Mutating a minibinder against a Chitinophaga TPR protein

A tyrosine stood in the middle of the site, on a helix studded with lysines and an arginine, with more tyrosines to one side and a greasy loop to the other. The target was a TPR repeat-containing protein from Chitinophaga, possibly just one domain of it, and the binder was an 86-residue helical miniprotein. All structures and binding outcomes here were predicted by computer, and none was measured.

Target: MLNMVLELSPNDGVAYNNRGYVKYKKNDLKEALKDIERAIKYYPANSYAFRNRALIYFAMKQPDKACVDLQRAIQLGFTPMYGNEVQELLEKHCLLNGTH

Starting binder: MSIEEIKEEIAGILDDEDIAEEFLAAGPENIGDIFDFLKSNKSSIKNPAKFFENLVDVFVKAAEDAGDDDEDEEELYYYLTKFSNV

Folding the sequences together gives this model.
Amino acid sequence: MLNMVLELSPNDGVAYNNRGYVKYKKNDLKEALKDIERAIKYYPANSYAFRNRALIYFAMKQPDKACVDLQRAIQLGFTPMYGNEVQELLEKHCLLNGTH
Amino acid sequence: MSIEEIKEEIAGILDDEDIAEEFLAAGPENIGDIFDFLKSNKSSIKNPAKFFENLVDVFVKAAEDAGDDDEDEEELYYYLTKFSNV
Repeated sequence: MLNMVLELSPNDGVAYNNRGYVKYKKNDLKEALKDIERAIKYYPANSYAFRNRALIYFAMKQPDKACVDLQRAIQLGFTPMYGNEVQELLEKHCLLNGTH
Repeated sequence: MSIEEIKEEIAGILDDEDIAEEFLAAGPENIGDIFDFLKSNKSSIKNPAKFFENLVDVFVKAAEDAGDDDEDEEELYYYLTKFSNV
């Protein structure tokens, strides 16, 4: 099936997050956002999914929403799991603007 | 990007030289066999999330070089979606 809907379990948040990231890298931003939002719905503690949604929001030129998601990723433990990427993005795009 | 170029790129993002050498020697000939190898050796990947992102970059680049081939994109989505990256 060319447009096969992946038969993902409704609660398989990791698979939705993966598909959303692939769509993001292919610049399919609206569909990427749909997949990431489903990933968060079924795995709301997934810090990686919030980091991915932040990247999507940056690409959609919605930096305020992206910055909220980066903060959420930090709160959920992104940095000890995956490294400093989210902290660096916050400092570059969010904290400097917040000092005004 | 040819399957041989894809294999070279994947060998370069595998962070275990023995596994990268084994991957190239095994000589997978299609996307499914590539992912079968990666799945079988996932425990040797220290940072699976980073590897997944690098892997996506390889396949997105390959899809751009191949043009608009829906069959390649559907295989890409299928295998990448199922890849465990935690």

The starting binder, which was the first baseline, used its fourth and fifth helices and its tail. Its F52, E53 and V56 surrounded that central tyrosine, target Y21. Binder E53, D57 and E73 formed salt bridges with target R51, K25 and K26, respectively, while binder T81 nestled among target L6, L8, A15 and R19.

In the first mutant, N30D, E64D, N85D and V86L had a neutral influence on predicted binding. Binder D85 gave up a hydrogen bond to target N18 and sat near the like-charged target D12. Binder F83 also lost its backbone bond to N18, but S84 met target V14. The other mutated residues made no lasting contact, and the baseline stayed.

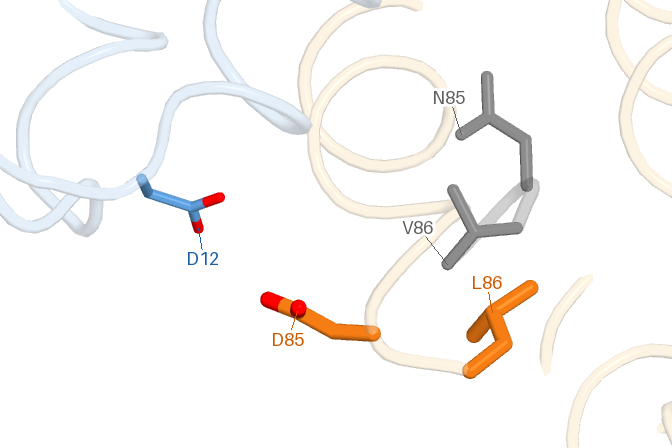
N85D and V86L near target D12, with the old binder laid onto the new pose, old side chains in gray, new ones in orange and target residues in blue. Only one of the repeated predictions is pictured each time, with dashes for its possible hydrogen bonds; only those that persist from model to model count as bonds in the text.

A49V, E74Y and L80Q pushed predicted binding downward. Binder V49 reached target Y48 as well as Y82, but Q80 lost the leucine's packing against target V22, and Y74 only grazed the target. The pose shifted, and binder Y77 left V22 and K26. A polar side chain probably suited the nonpolar V22 poorly. The mutant was dropped.

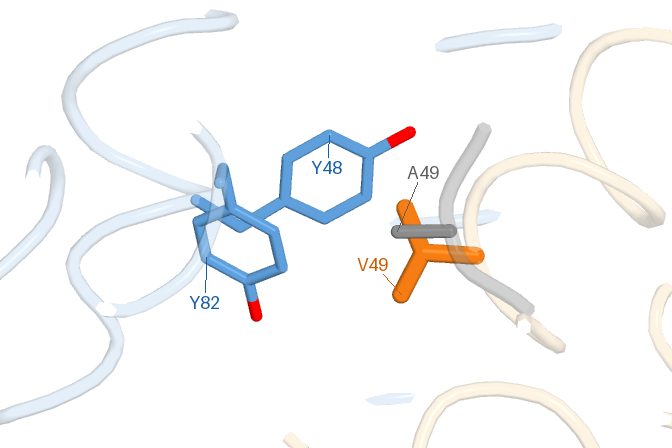
A49V beside target Y48 and Y82.

Predicted binding by the A49R and E73D mutant surpassed that of the baseline. Where alanine had touched only target Y82, binder R49 lay against both Y48 and Y82 and formed a salt bridge with target E85, despite the nearby positive charge of target R51. Arginine can offer a long stem to aromatic rings and a charged tip to an acid, which may explain the gain. Binder D73 kept the bridge to target K26. Both mutations were carried forward.

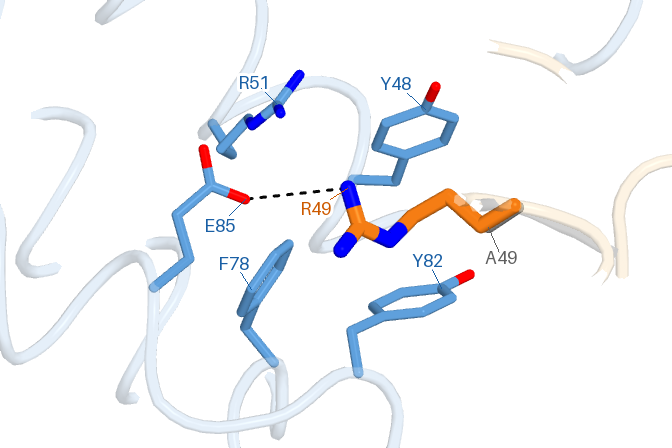
A49R among target Y48, R51, F78, Y82 and E85.

With R49A, E53Y and E71N in place, predicted binding fell sharply. Binder A49 still touched both tyrosines but could not pair with target E85. Binder Y53 traded the glutamate's bonds to target R51 and Y48 for hydrogen bonds to target N17 and N52, apparently a poor exchange. Position 71 stayed clear of the target, and nothing was kept.

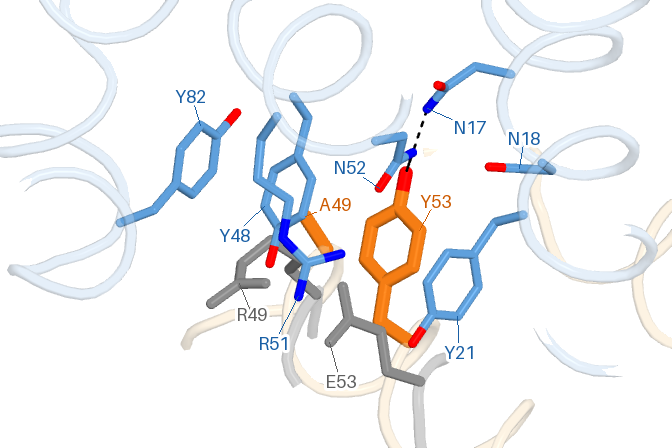
E53Y and R49A near target Y21, Y48, R51, N52 and Y82.

R49P, D73E, K82E and N85P disfavored binding in the model. Binder P49 held only target Y82, losing Y48 and E85, while P85 picked up Y48 and a backbone bond to Y82. Binder E73 still paired with target K26, and E82 made no stable contact. The pose moved, perhaps because proline both removed a salt bridge and constrained the helix. The baseline stood.

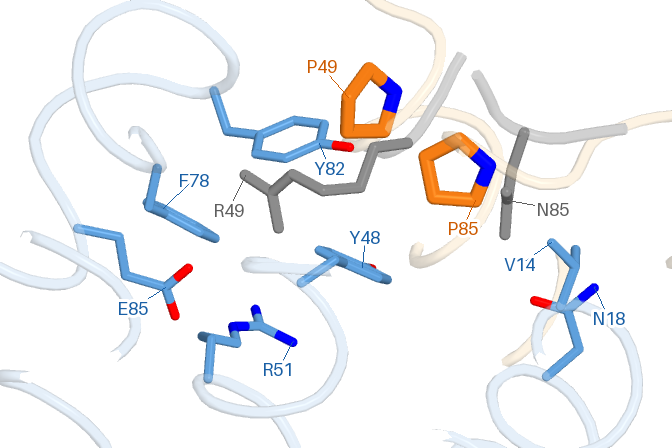
R49P and N85P near target N18, Y48, Y82 and E85.

Together, I19L, S44K, P48L and Y77M nudged the prediction of binding upward by a clear margin. Only position 77 touched the target: tyrosine had rested on V22, K23 and K26, whereas methionine lay against R19 and V22. Its flexible chain may have fitted better along the arginine's stem, though replacing a proline in the binder's fourth helix could also have helped. This mutant became the baseline.

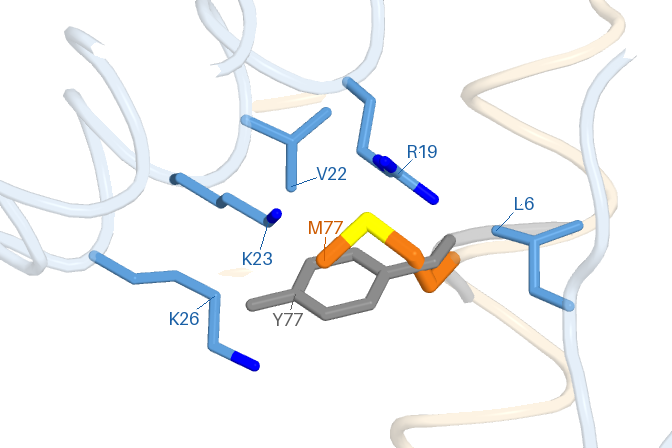
Y77M beside target R19, V22, K23 and K26.

Modelled binding by the V60E, E75D, M77L and Y78L mutant trailed that of the baseline. Binder L77 kept target V22 but lost R19, L78 no longer reached target L6, and T81 slipped off target L8. Binder E60 touched target K25 as valine had, without a salt bridge, and D75 stayed clear. The leucines seemed to cover this patch less well, and the mutant was set aside.

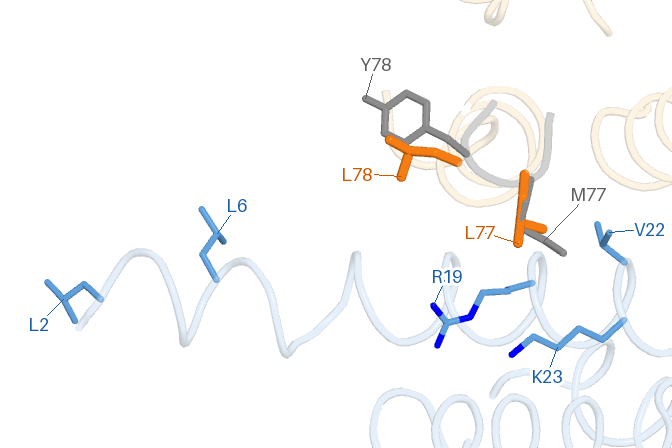
M77L and Y78L near target L6, R19 and V22.

With R49H, D57S and M77Y, expected binding fell. Binder H49 kept both target tyrosines but lost E85, S57 gave up the salt bridge to target K25, and Y77 exchanged target R19 for K23. A new contact between binder V60 and target K26 apparently could not offset the lost charge pairs. The baseline was unchanged.

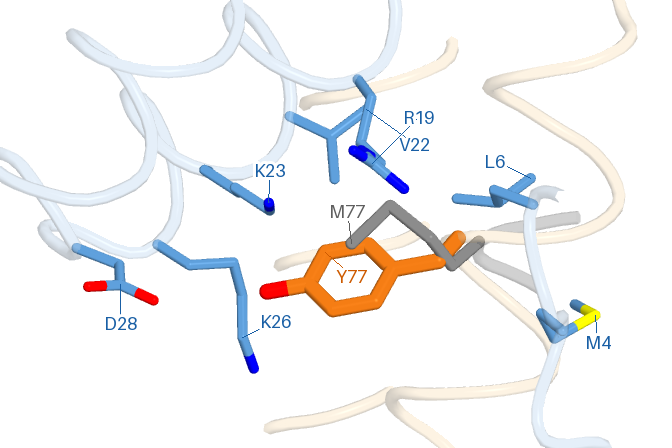
M77Y near target R19, V22, K23 and K26.

R49F, E74P, E75T and K82R disfavored predicted binding. Binder F49 covered target Y48 and Y82 but offered E85 no charge. Binder R82 lost the bridge that lysine had made to target D12 in this baseline, and F52 left target Y21, although D72 gained a bridge to target K26. Neither P74 nor T75 engaged the target, and the proline may have strained its helix. None was retained.

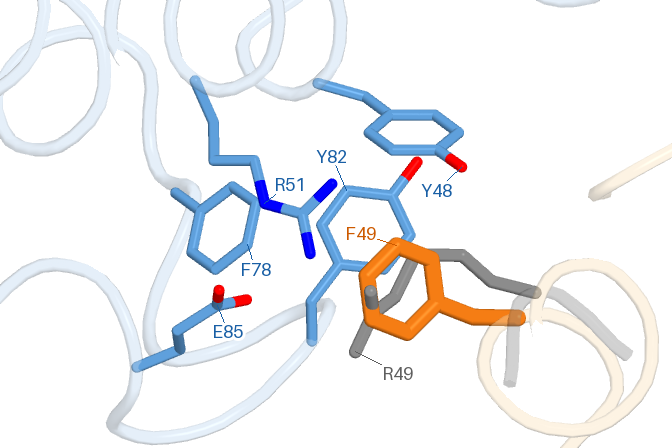
R49F beside target Y48, R51, Y82 and E85.

E53Y and E75H drove predicted binding far downward. Binder Y53 still lay against target Y21 and Y48 and bonded to N52, but the salt bridge to R51 was gone. Binder F52 lost Y21, T81 lost its backbone bond to target N18, and H75 merely brushed target M4. Since both mutants carrying E53Y fell steeply, losing the glutamate was the likely cause. The mutant was discarded.

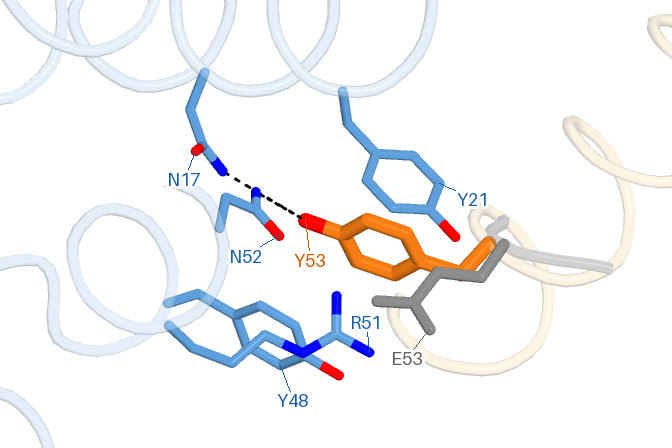
E53Y among target Y21, Y48, R51 and N52.

Computed binding by the F52W, E74V, T81S and F83N mutant lagged far behind the baseline. Binder W52 added target V22, and V74 reached target M1. However, S81 lost nearly all of threonine's packing, and the backbone bonds from binder positions 81 and 83 to target N18 disappeared. Threonine's methyl group may have filled a hollow that serine could not, though no mutant tested this alone. The baseline remained.

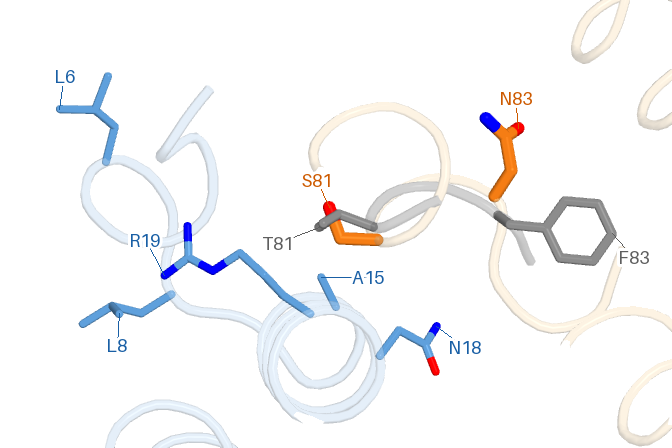
T81S and F83N near target L6, L8, A15, N18 and R19.

With D70E, D72L and N85I in place, predicted binding rose. Binder N85 had by then only skimmed target V14, whereas isoleucine settled against target Y48, a plausible partner for a nonpolar side chain. Binder L80 gained a backbone bond to target N18, and V60 met target K26. E70 and L72 made no lasting contact but could have acted indirectly. All three entered the baseline.

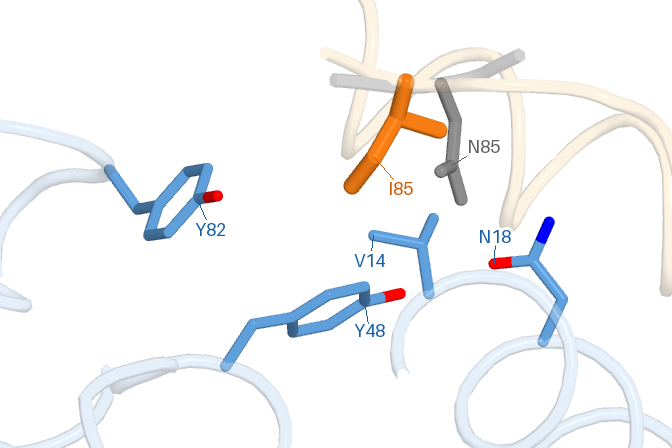
N85I near target V14, N18, Y48 and Y82.

Y78F and F83E strongly disfavored binding in the model. Binder Y78 had rested on target M4 and L6, but phenylalanine only grazed L6. Binder positions 80 and 83 lost their backbone bonds to target N18, F52 left target Y21, and T81 left target L8. Such widespread loosening suggested that the tyrosine's hydroxyl, the F83 ring or both helped seat this end of the binder. Neither mutation was kept.

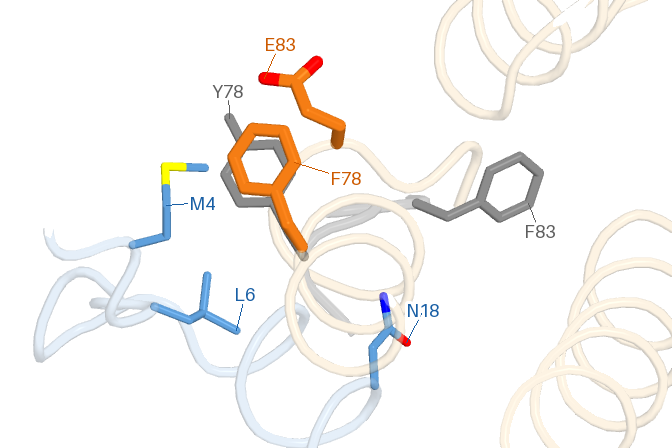
Y78F and F83E near target M4, L6 and N18.

K7A, P28A and L76Y moved predicted binding essentially nowhere. None of these binder positions held the target before or after, which fitted the flat result. The baseline stayed.

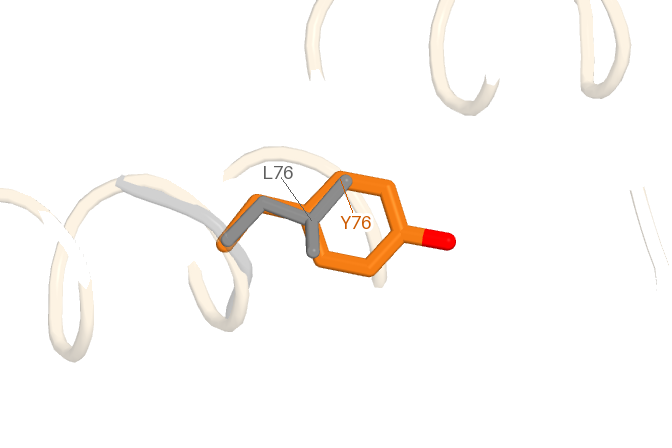
L76Y, with no target residue near enough to draw.

Predicted binding by the R49F, E71F and K82D mutant trailed that of the baseline. Binder F49 touched target Y48, F78 and Y82 but again forfeited the bridge to E85. Binder F71 and D82 lost their predecessors' faint contacts, T81 came off target L6 and L8, and F52 off Y21. Extra aromatic contact apparently did not repay these losses, and the mutant was dropped.

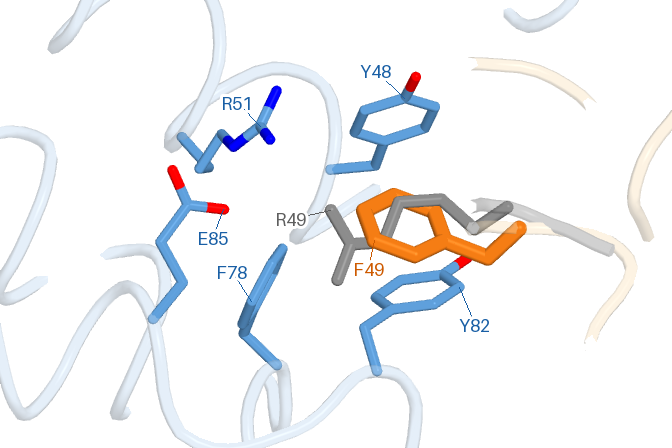
R49F among target Y48, R51, F78, Y82 and E85.

With P28A and V58I in place, expected binding stayed about level. Neither binder position engaged the target in either form, and the baseline was kept.

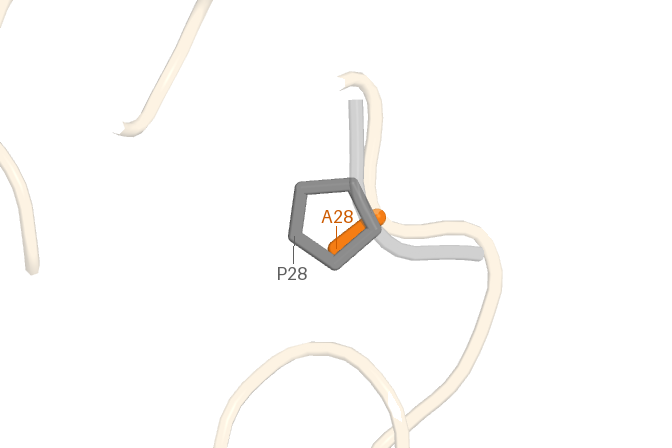
P28A, with no target residue close enough to show.

The best design carried I19L, S44K, P48L, A49R, D70E, D72L, E73D, Y77M and N85I. It was predicted to bind far better than the start, with a confidently modelled interface.

Final binder: MSIEEIKEEIAGILDDEDLAEEFLAAGPENIGDIFDFLKSNKSKIKNLRKFFENLVDVFVKAAEDAGDDEELDEELMYYLTKFSIV

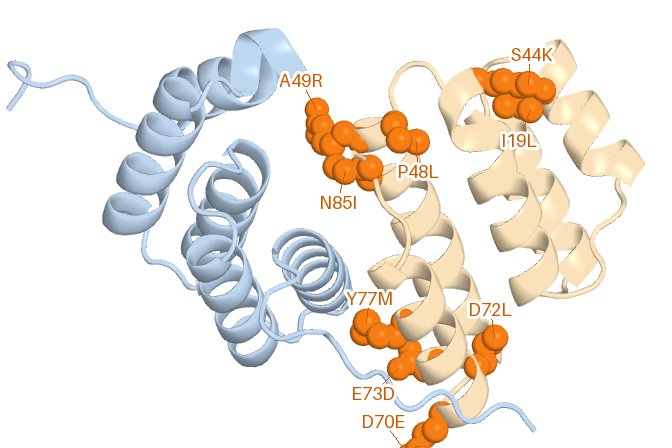
The final complex, with the target in pale blue, the binder in pale orange and side chains that differ from the start as orange spheres.

Because mutations always came in groups, the preferences at single positions remained inferences. The predictions favored binder arginine at 49, lying on target Y48 and Y82 and pairing with E85, and acids at 53, 57 and 73 facing target R51, K25 and K26. They favored nonpolar cover from binder F52, V56, M77 and L80 across target R19, Y21 and V22, with Y78 and T81 against the target's leucine-bearing loop. In the tail, they favored keeping binder F83, whose backbone bonded to target N18, and placing isoleucine at 85 against target Y48. They weighed against removing the charge at binder 49 or 57, putting tyrosine at 53, shrinking 78 or 81, making 80 or 83 polar, and adding prolines to the contact helices.